# Nanobody variants against an EthD domain-containing protein

The target was an EthD domain-containing protein from Paracoccaceae.

Target sequence: MSAQVSGPALTLVFLEDAMVLTRRTFADWRAVQEHFPRYKASLAPDVPAHLVEYLSFDYPDMPEATGHDWSEVVAAFVASGAEEMPLARDGAWVCRC

Starting nanobody (both chains are numbered sequentially, without an antibody scheme): QVQLQESGGGLVQPGGSLRLSCAASGSTSSINRMGWYRQAPGKQRELVAAIFRSGNTLYADSVKGRFTISRDNAKNTVYLQMNSLKPEDTAVYYCTARISDTRKKYWGQGTQVTVSS

Structure prediction before any mutation:
């Protein structure tokens, strides 16, 4: 059950009413704040495996609620090529794999 | 059961440094992640840094390059080295721990860091 996802660095962004994963690059965290409405915080860009580890420990309820593991969700995002994927919105998990 | 004790907070001028310590006691072999959160007055609590049993580290974007989380396994202690401190770093800093099986977070009492000229 280790984090086996590889890929480019991703940024996890926390908004007041959402969580979003993005592969878009930013000069610094202020650029992230300017890009996302209702910005609260973001993590420094990091490899997918580290983000899977963080999400698995800090948001363990998502797999039970959705039937998907964090590794599956993040791997699907990386494979999709999409610039961003919402993980949560308005208190509900919306991520898919 | 895990108990966490923070130390090292204080008043410092902008550009200065502080080192926070968090000593863990109790059933520490089951800890899979330790970290630091902070909360400034009127703001929501935010993650600052985390260190996992694997040795991986993770940082808030706003502190990356200035703050370093590290671990001394012999002392069951996690440190947060804070350099180039800014007024916006002013907050109560809380040590946290997670155990893989319980979904519970354990929190320290918090230590005040104030960055002011």
């Amino acid at each position: 059950m280790s984090a086996q996802v590889s890929g480019p660095a991703l940024t996890l962004v926390f908004l007041e009413d959402a969580m979003v994963l993005t592969r878009r690059t930013f000069a610094d965290w202020r650029a992230v704040q300017e890009h996302f409405p209702r910005y609260k915080a973001s993590l420094a860009p990091d490899v997918p495996a580290h983000l899977v580890e963080y999400l698995s420990f800090d948001y363990p309820d998502m797999p039970e609620a959705t039937g998907h593991d964090w590794s599956e969700v993040v791997a699907a995002f990386v494979a999709s090529g999409a610039e961003e994927m919402p993980l949560a919105r308005d208190g509900a998990w919306v991520c898919r794999c | 059961q895990v108990q966490l004790q923070e130390s090292g907070g204080g008043l410092v001028q902008p550009g200065g440094s502080l080192r926070l310590s968090c000593a863990a006691s109790g059933s520490t072999s089951s800890i899979n992640r330790m970290g630091w959160y902070r909360q400034a007055p009127g703001k929501q609590r935010e993650l600052v840094a985390a260190i996992f049993r694997s040795g991986n580290t993770l940082y808030a974007d706003s502190v990356k390059g200035r703050f370093t989380i590290s671990r001394d396994n012999a002392k069951n202690t996690v440190y947060l080295q804070m350099n180039s401190l800014k007024p916006e770093d002013t907050a109560v800093y809380y040590c946290t721990a997670r155990i893989s099986d319980t979904r519970k977070k354990y929190w320290g009492q918090g230590t005040q860091v104030t960055v002011s000229s």

Every structure and every effect on binding described here was predicted by computation, not measured.

## CDR2 and the helical face of the target

The first variant carried Asn56Asp in the nanobody's CDR2. The original asparagine hydrogen-bonded to the target's His50 and Glu53 and also rested against His50. Predicted affinity decreased sharply relative to the starting design, which remained the current lead. The variant could not be placed reliably on the target. Aspartate has nearly the shape of asparagine, but it lacks the amide's hydrogen-bond donor and carries a negative charge, which probably made it a poor neighbour for Glu53.

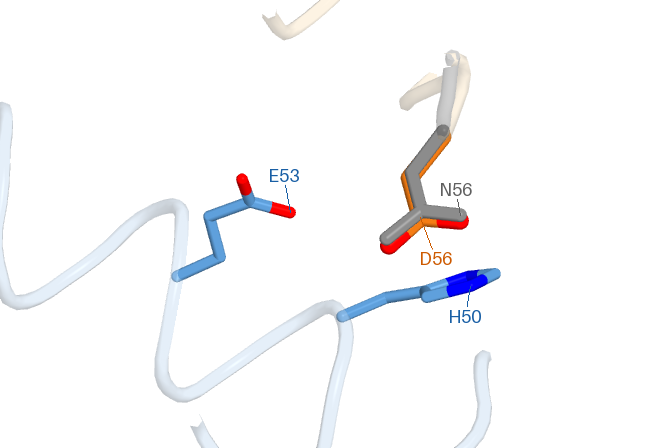
Asn56Asp, laid onto the earlier design's pose beside target His50 and Glu53, with the old side chain in gray, the new one in orange and target residues in blue. Dashes in these pictures mark polar contacts in a single prediction; the text goes by what most predictions agree on, which may be fewer bonds.

Leu58Arg altered a CDR2 leucine that lay against the ring of the target's Tyr54. This variant underperformed badly in silico and was set aside. No dependable binding arrangement emerged, so the arginine's contacts were unknown. A plausible explanation is that a long, charged side chain, which is costly to remove from water, did not suit a site that had held a compact hydrophobic one.

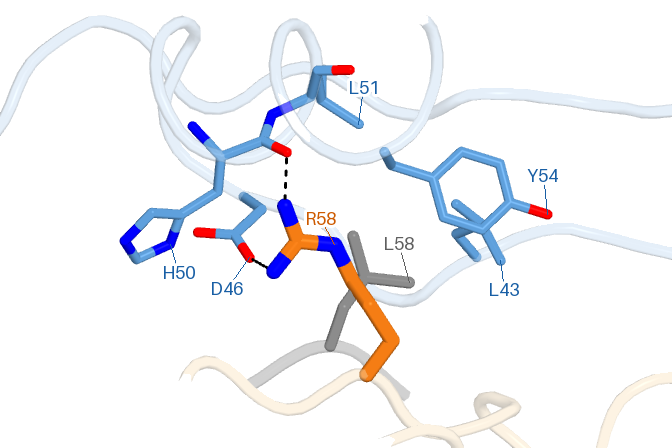
Leu58Arg with target Leu43, Asp46, His50, Leu51 and Tyr54.

Next came Phe52Lys, at a CDR2 position whose ring contacted Glu53, Tyr54 and Phe57 of the target. Predicted affinity was far lower, and the lead was unchanged. The model again failed to settle on a complex. Although lysine could in principle pair with Glu53, its thin, flexible chain probably could not replace the broad surface that phenylalanine presented to the target's aromatic rings.

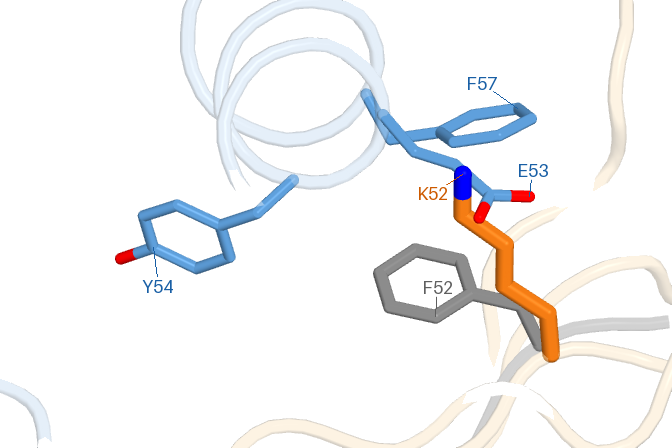
Phe52Lys, superimposed on the earlier design's pose, with target Glu53, Tyr54 and Phe57.

Asn56Tyr put an aromatic ring in place of the amide that bonded to target His50 and Glu53. The replacement was expected to hurt considerably and was not kept. Its position on the target was too uncertain for contacts to be read. Tyrosine can donate a hydrogen bond, but its hydroxyl lies much farther from the backbone, so the site likely required the right reach as well as the right polarity.

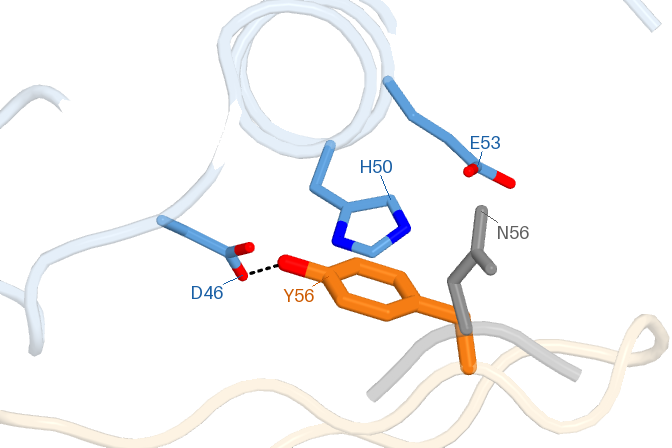
Asn56Tyr with target Asp46, His50 and Glu53.

## CDR3 and the CDR2 strand

Thr102Leu changed a CDR3 residue that had no consistent contact with the target. Predicted affinity increased, and this variant became the current lead. The leucine had no consistent contact in this model either, so direct interactions did not explain the gain. An effect on the loop's preferred shape, or the presence of more hydrophobic surface near the interface, was possible.

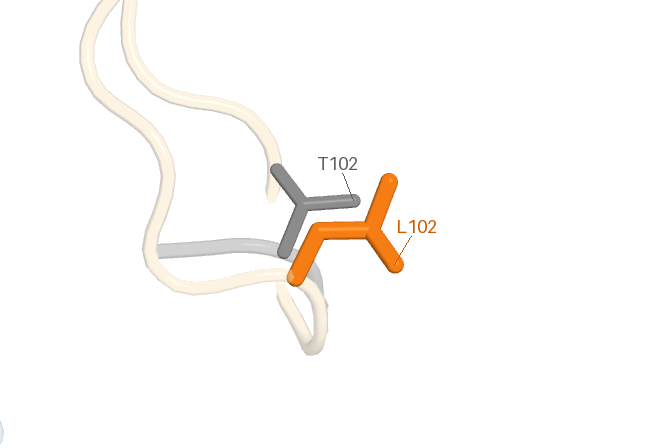
Thr102Leu, with no target residue near enough to be drawn.

On that background, Tyr59Asn replaced a CDR2 residue whose backbone hydrogen-bonded to the backbone of target Ala44. Predicted affinity was lower, so the tyrosine stayed. The backbone bond survived, as might be expected of an interaction that does not use the side chain. The losses came elsewhere: the nanobody's Arg98 no longer bonded to the backbone of target Asp58, and its Lys105 lost a salt bridge to the same residue. The tyrosine may have supported the nanobody's own structure and thereby its seating on the target.

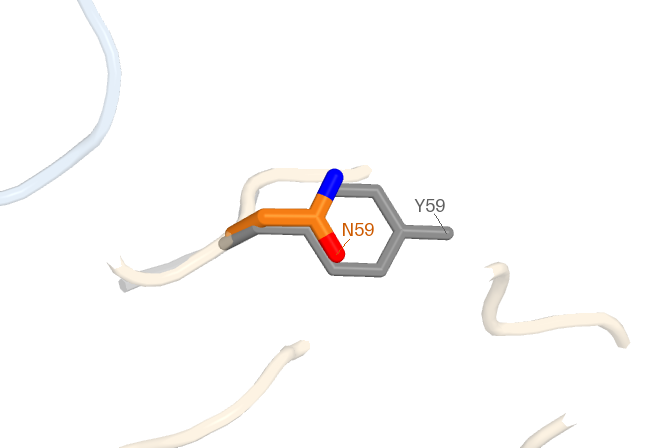
Tyr59Asn, with no target residue within drawing range.

Phe52Ile exchanged the ring that touched target Glu53, Tyr54 and Phe57 for a branched aliphatic group. The result was a steep decrease in predicted affinity, and the replacement was dropped. No trustworthy complex was obtained. Taken with the lysine variant, this suggested that hydrophobicity alone was insufficient and that the site favored a flat aromatic side chain.

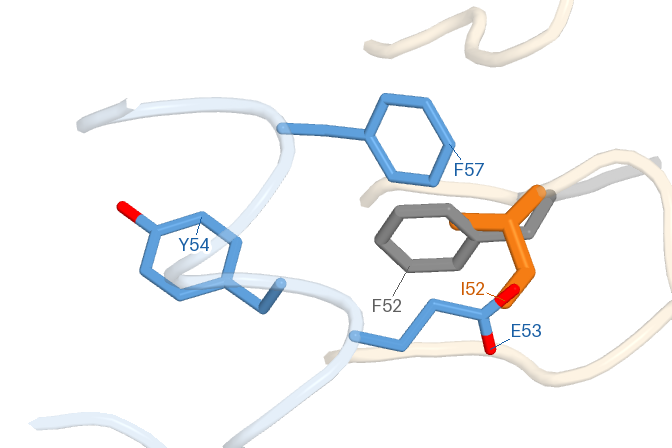
Phe52Ile, overlaid on the earlier design's pose, with target Glu53, Tyr54 and Phe57.

Asn56Ser shortened the nanobody residue that bonded to His50 and Glu53 while keeping it neutral and polar. It underperformed the current lead by a wide margin in silico and was discarded. Serine still touched the target's His50 but hydrogen-bonded to neither partner, probably because it was too short. Acidic, larger and smaller replacements had now all fared poorly, pointing to a need for both the length and the amide chemistry of asparagine.

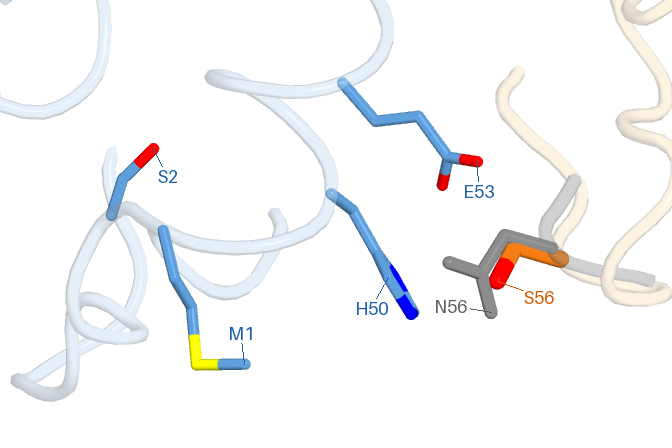
Asn56Ser with target His50 and Glu53, along with Met1 and Ser2.

In CDR3, Ile99Ala trimmed a side chain that made no lasting contact with the target. The replacement was expected to help, and it joined Thr102Leu in a new lead. Alanine only grazed the target's Phe57, but the nanobody's Arg33 now lay against that ring. Meanwhile, nanobody Leu58 lost a contact with target Asp46, and Arg98 lost its bond to the backbone of target Asp58. Removing bulk may have let the loops settle differently around Phe57, although these mixed changes gave no firm explanation.

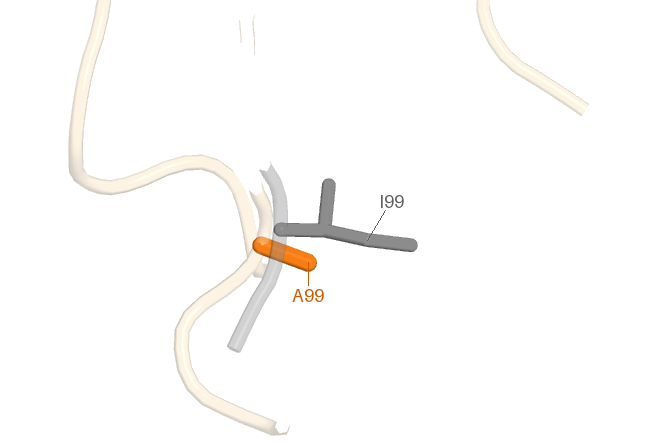
Ile99Ala, with no target residue close enough to appear.

Leu58Ile swapped one isomer for another at a CDR2 position that, in the current lead, touched the target's His50 and Tyr54. The variant outperformed that lead in silico and took its place, retaining both CDR3 replacements. Isoleucine kept these contacts and also reached target Leu43. Nearby, the nanobody's framework residue Asp61 gained a further hydrogen bond and close contact with target Ser42. Branching nearer the backbone probably fitted this largely hydrophobic patch better. Together with the arginine variant, the result suggested that the position preferred a compact nonpolar group and was sensitive to its shape.

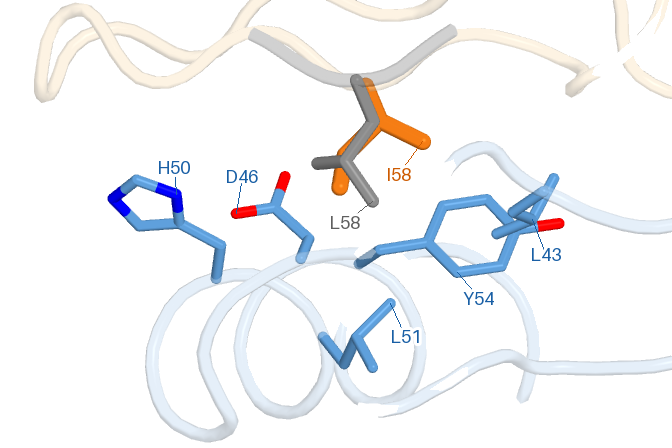
Leu58Ile with target Leu43, Asp46, His50, Leu51 and Tyr54.

## Around the target's Glu53 and Phe57

Ser54Tyr enlarged a CDR2 residue that hydrogen-bonded to the target's Glu53. Predicted affinity fell far below that of the current lead, which was retained. The tyrosine found no stable partner on the target, and the nanobody's Asn56 lost a hydrogen bond to the backbone of target His50. Both serine and tyrosine carry a hydroxyl, but the ring presumably held it too far out for Glu53 and disturbed the neighbouring part of the loop.

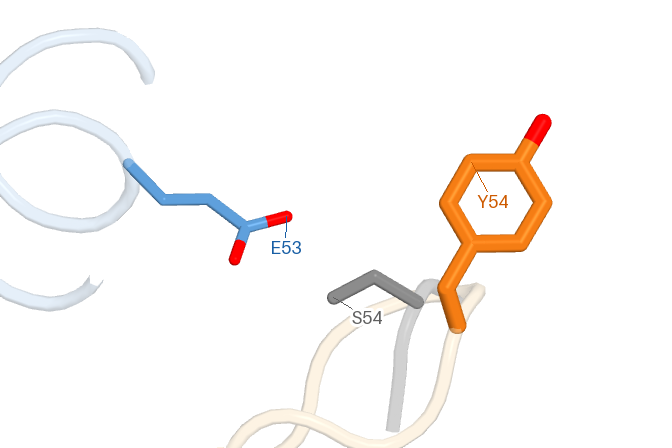
Ser54Tyr with target Glu53.

Phe52Trp placed a larger aromatic system at the nanobody position facing Glu53, Tyr54 and Phe57. This was expected to hurt, and phenylalanine was kept. Tryptophan preserved contact with the same target residues, and the decrease was less severe than with lysine or isoleucine. However, nanobody Ser54 lost its hydrogen bond to Glu53, and Asn56 lost its bonds to both the side chain and the backbone of His50. An aromatic ring seemed to sustain the complex, but the extra bulk probably pushed the polar residues of CDR2 out of position.

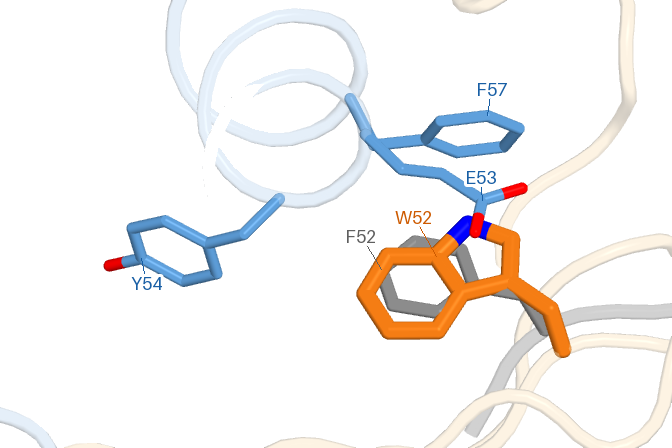
Phe52Trp with target Glu53, Tyr54 and Phe57.

Arg98Tyr replaced a CDR3 arginine that hydrogen-bonded to the backbone of target Phe57 and lay against Phe57 and Pro60. Predicted affinity decreased, leaving the lead as it was. Tyrosine kept the hydrogen bond and the Phe57 contact but did not reach Pro60. The nanobody's Leu102, which in the current lead had come to rest against Phe57 and Pro60, lost both. New contacts from nanobody Ser100 to Phe57, and a salt bridge from nanobody Arg103 to target Glu64, apparently did not compensate. The rigid ring may have rearranged CDR3, and it also removed a positive charge near the target's Asp58.

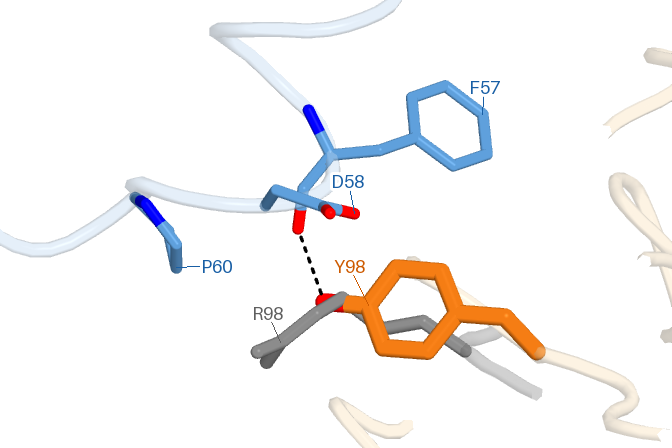
Arg98Tyr with target Phe57, Asp58 and Pro60.

In CDR1, Asn32Val made a residue touching the target's Phe57 nonpolar. The variant underperformed in silico and was not carried forward. Valine still touched the ring, but nanobody Arg98 lost both its contact with Phe57 and its bond to that residue's backbone, forming a salt bridge with target Asp58 instead. Farther away, framework Gln44 lost its hydrogen bond to target Lys40. The asparagine may have helped organize the surrounding loops, which would explain why a more hydrophobic neighbour for Phe57 brought no benefit.

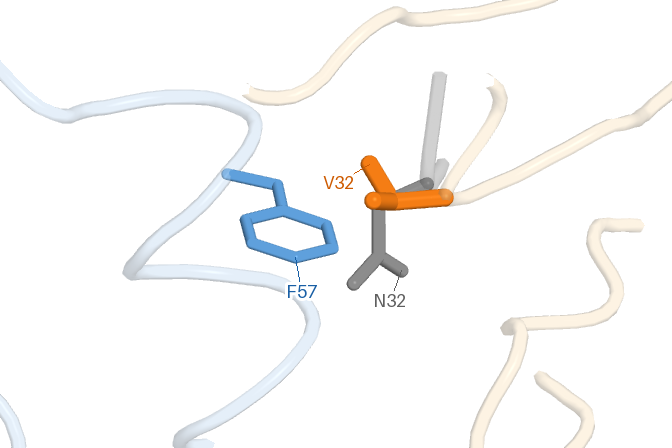
Asn32Val with target Phe57.

Arg33Thr shortened the adjacent CDR1 residue, which lay along target Phe57 and formed a salt bridge with Asp58. Predicted affinity was lower than for the current lead, so arginine remained. Threonine only brushed Phe57, the salt bridge was gone, and nanobody Asn56 lost its bond to the backbone of target His50. Arginine probably suited the site because its long chain could cover the ring while its charged tip met the carboxylate.

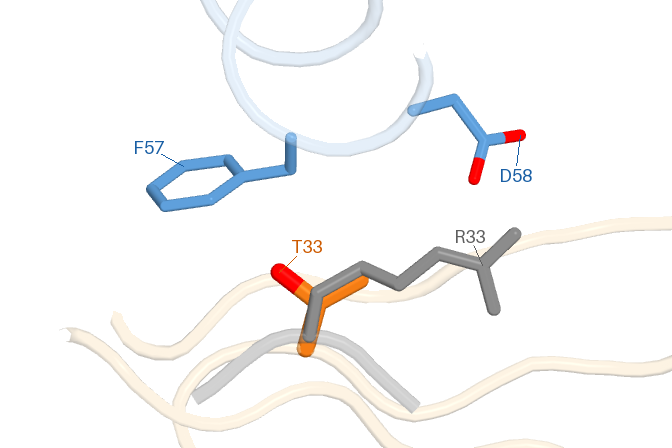
Arg33Thr with target Phe57 and Asp58.

Ser54Asn substituted an amide for the CDR2 hydroxyl that bonded to target Glu53. Predicted affinity decreased greatly, and the lead kept its serine. The model gave no reliable placement for this variant. Asparagine can also donate hydrogen bonds, so this result and the tyrosine one suggested that small size and precise geometry mattered here, beyond polarity.

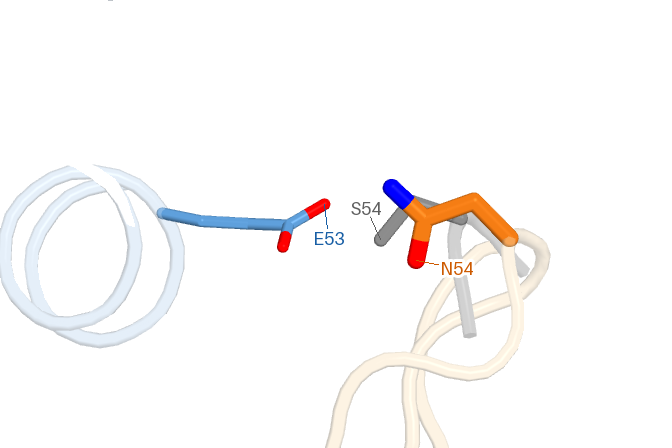
Ser54Asn, placed on the earlier design's pose, with target Glu53.

## The interface as a whole

The best design combined Leu58Ile, Ile99Ala and Thr102Leu. Its predicted affinity was much higher than that of the starting nanobody, and its interface was modelled with confidence.

Final sequence: QVQLQESGGGLVQPGGSLRLSCAASGSTSSINRMGWYRQAPGKQRELVAAIFRSGNTIYADSVKGRFTISRDNAKNTVYLQMNSLKPEDTAVYYCTARASDLRKKYWGQGTQVTVSS

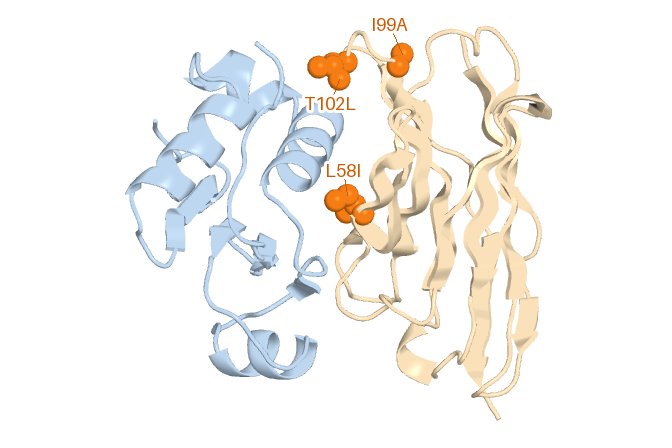
The final complex, with the target in pale blue, the nanobody in pale orange and the side chains that differ from the start as orange spheres.

The predictions favored a binder whose CDR2 closely matched the target's helical stretch from His50 to Phe57. That meant phenylalanine at nanobody position 52 against Glu53, Tyr54 and Phe57, a small hydroxyl at 54 for Glu53, and a neutral amide at 56 for His50 and Glu53. At 58 they favored a compact hydrophobic side chain, with isoleucine the best of those tried, against Leu43, His50 and Tyr54.

Around the target's Phe57, Asp58 and Pro60, the predictions favored keeping the nanobody's Asn32, Arg33 and Arg98, with a small residue at 99 and leucine at 102. Tyrosine was preferred to asparagine at 59, even though the contact with target Ala44 ran through the backbone. Framework residues completed the modelled interface, including Tyr37 at target Asp58, Leu47 at Tyr54 and Asp61 at Ser42, but their importance was not tested.

The changes to avoid, according to the predictions, were a charge at nanobody position 52, 56 or 58, a non-aromatic or oversized side chain at 52, a larger residue at 54, a longer or shorter one at 56, and the loss of either arginine beside the target's Phe57.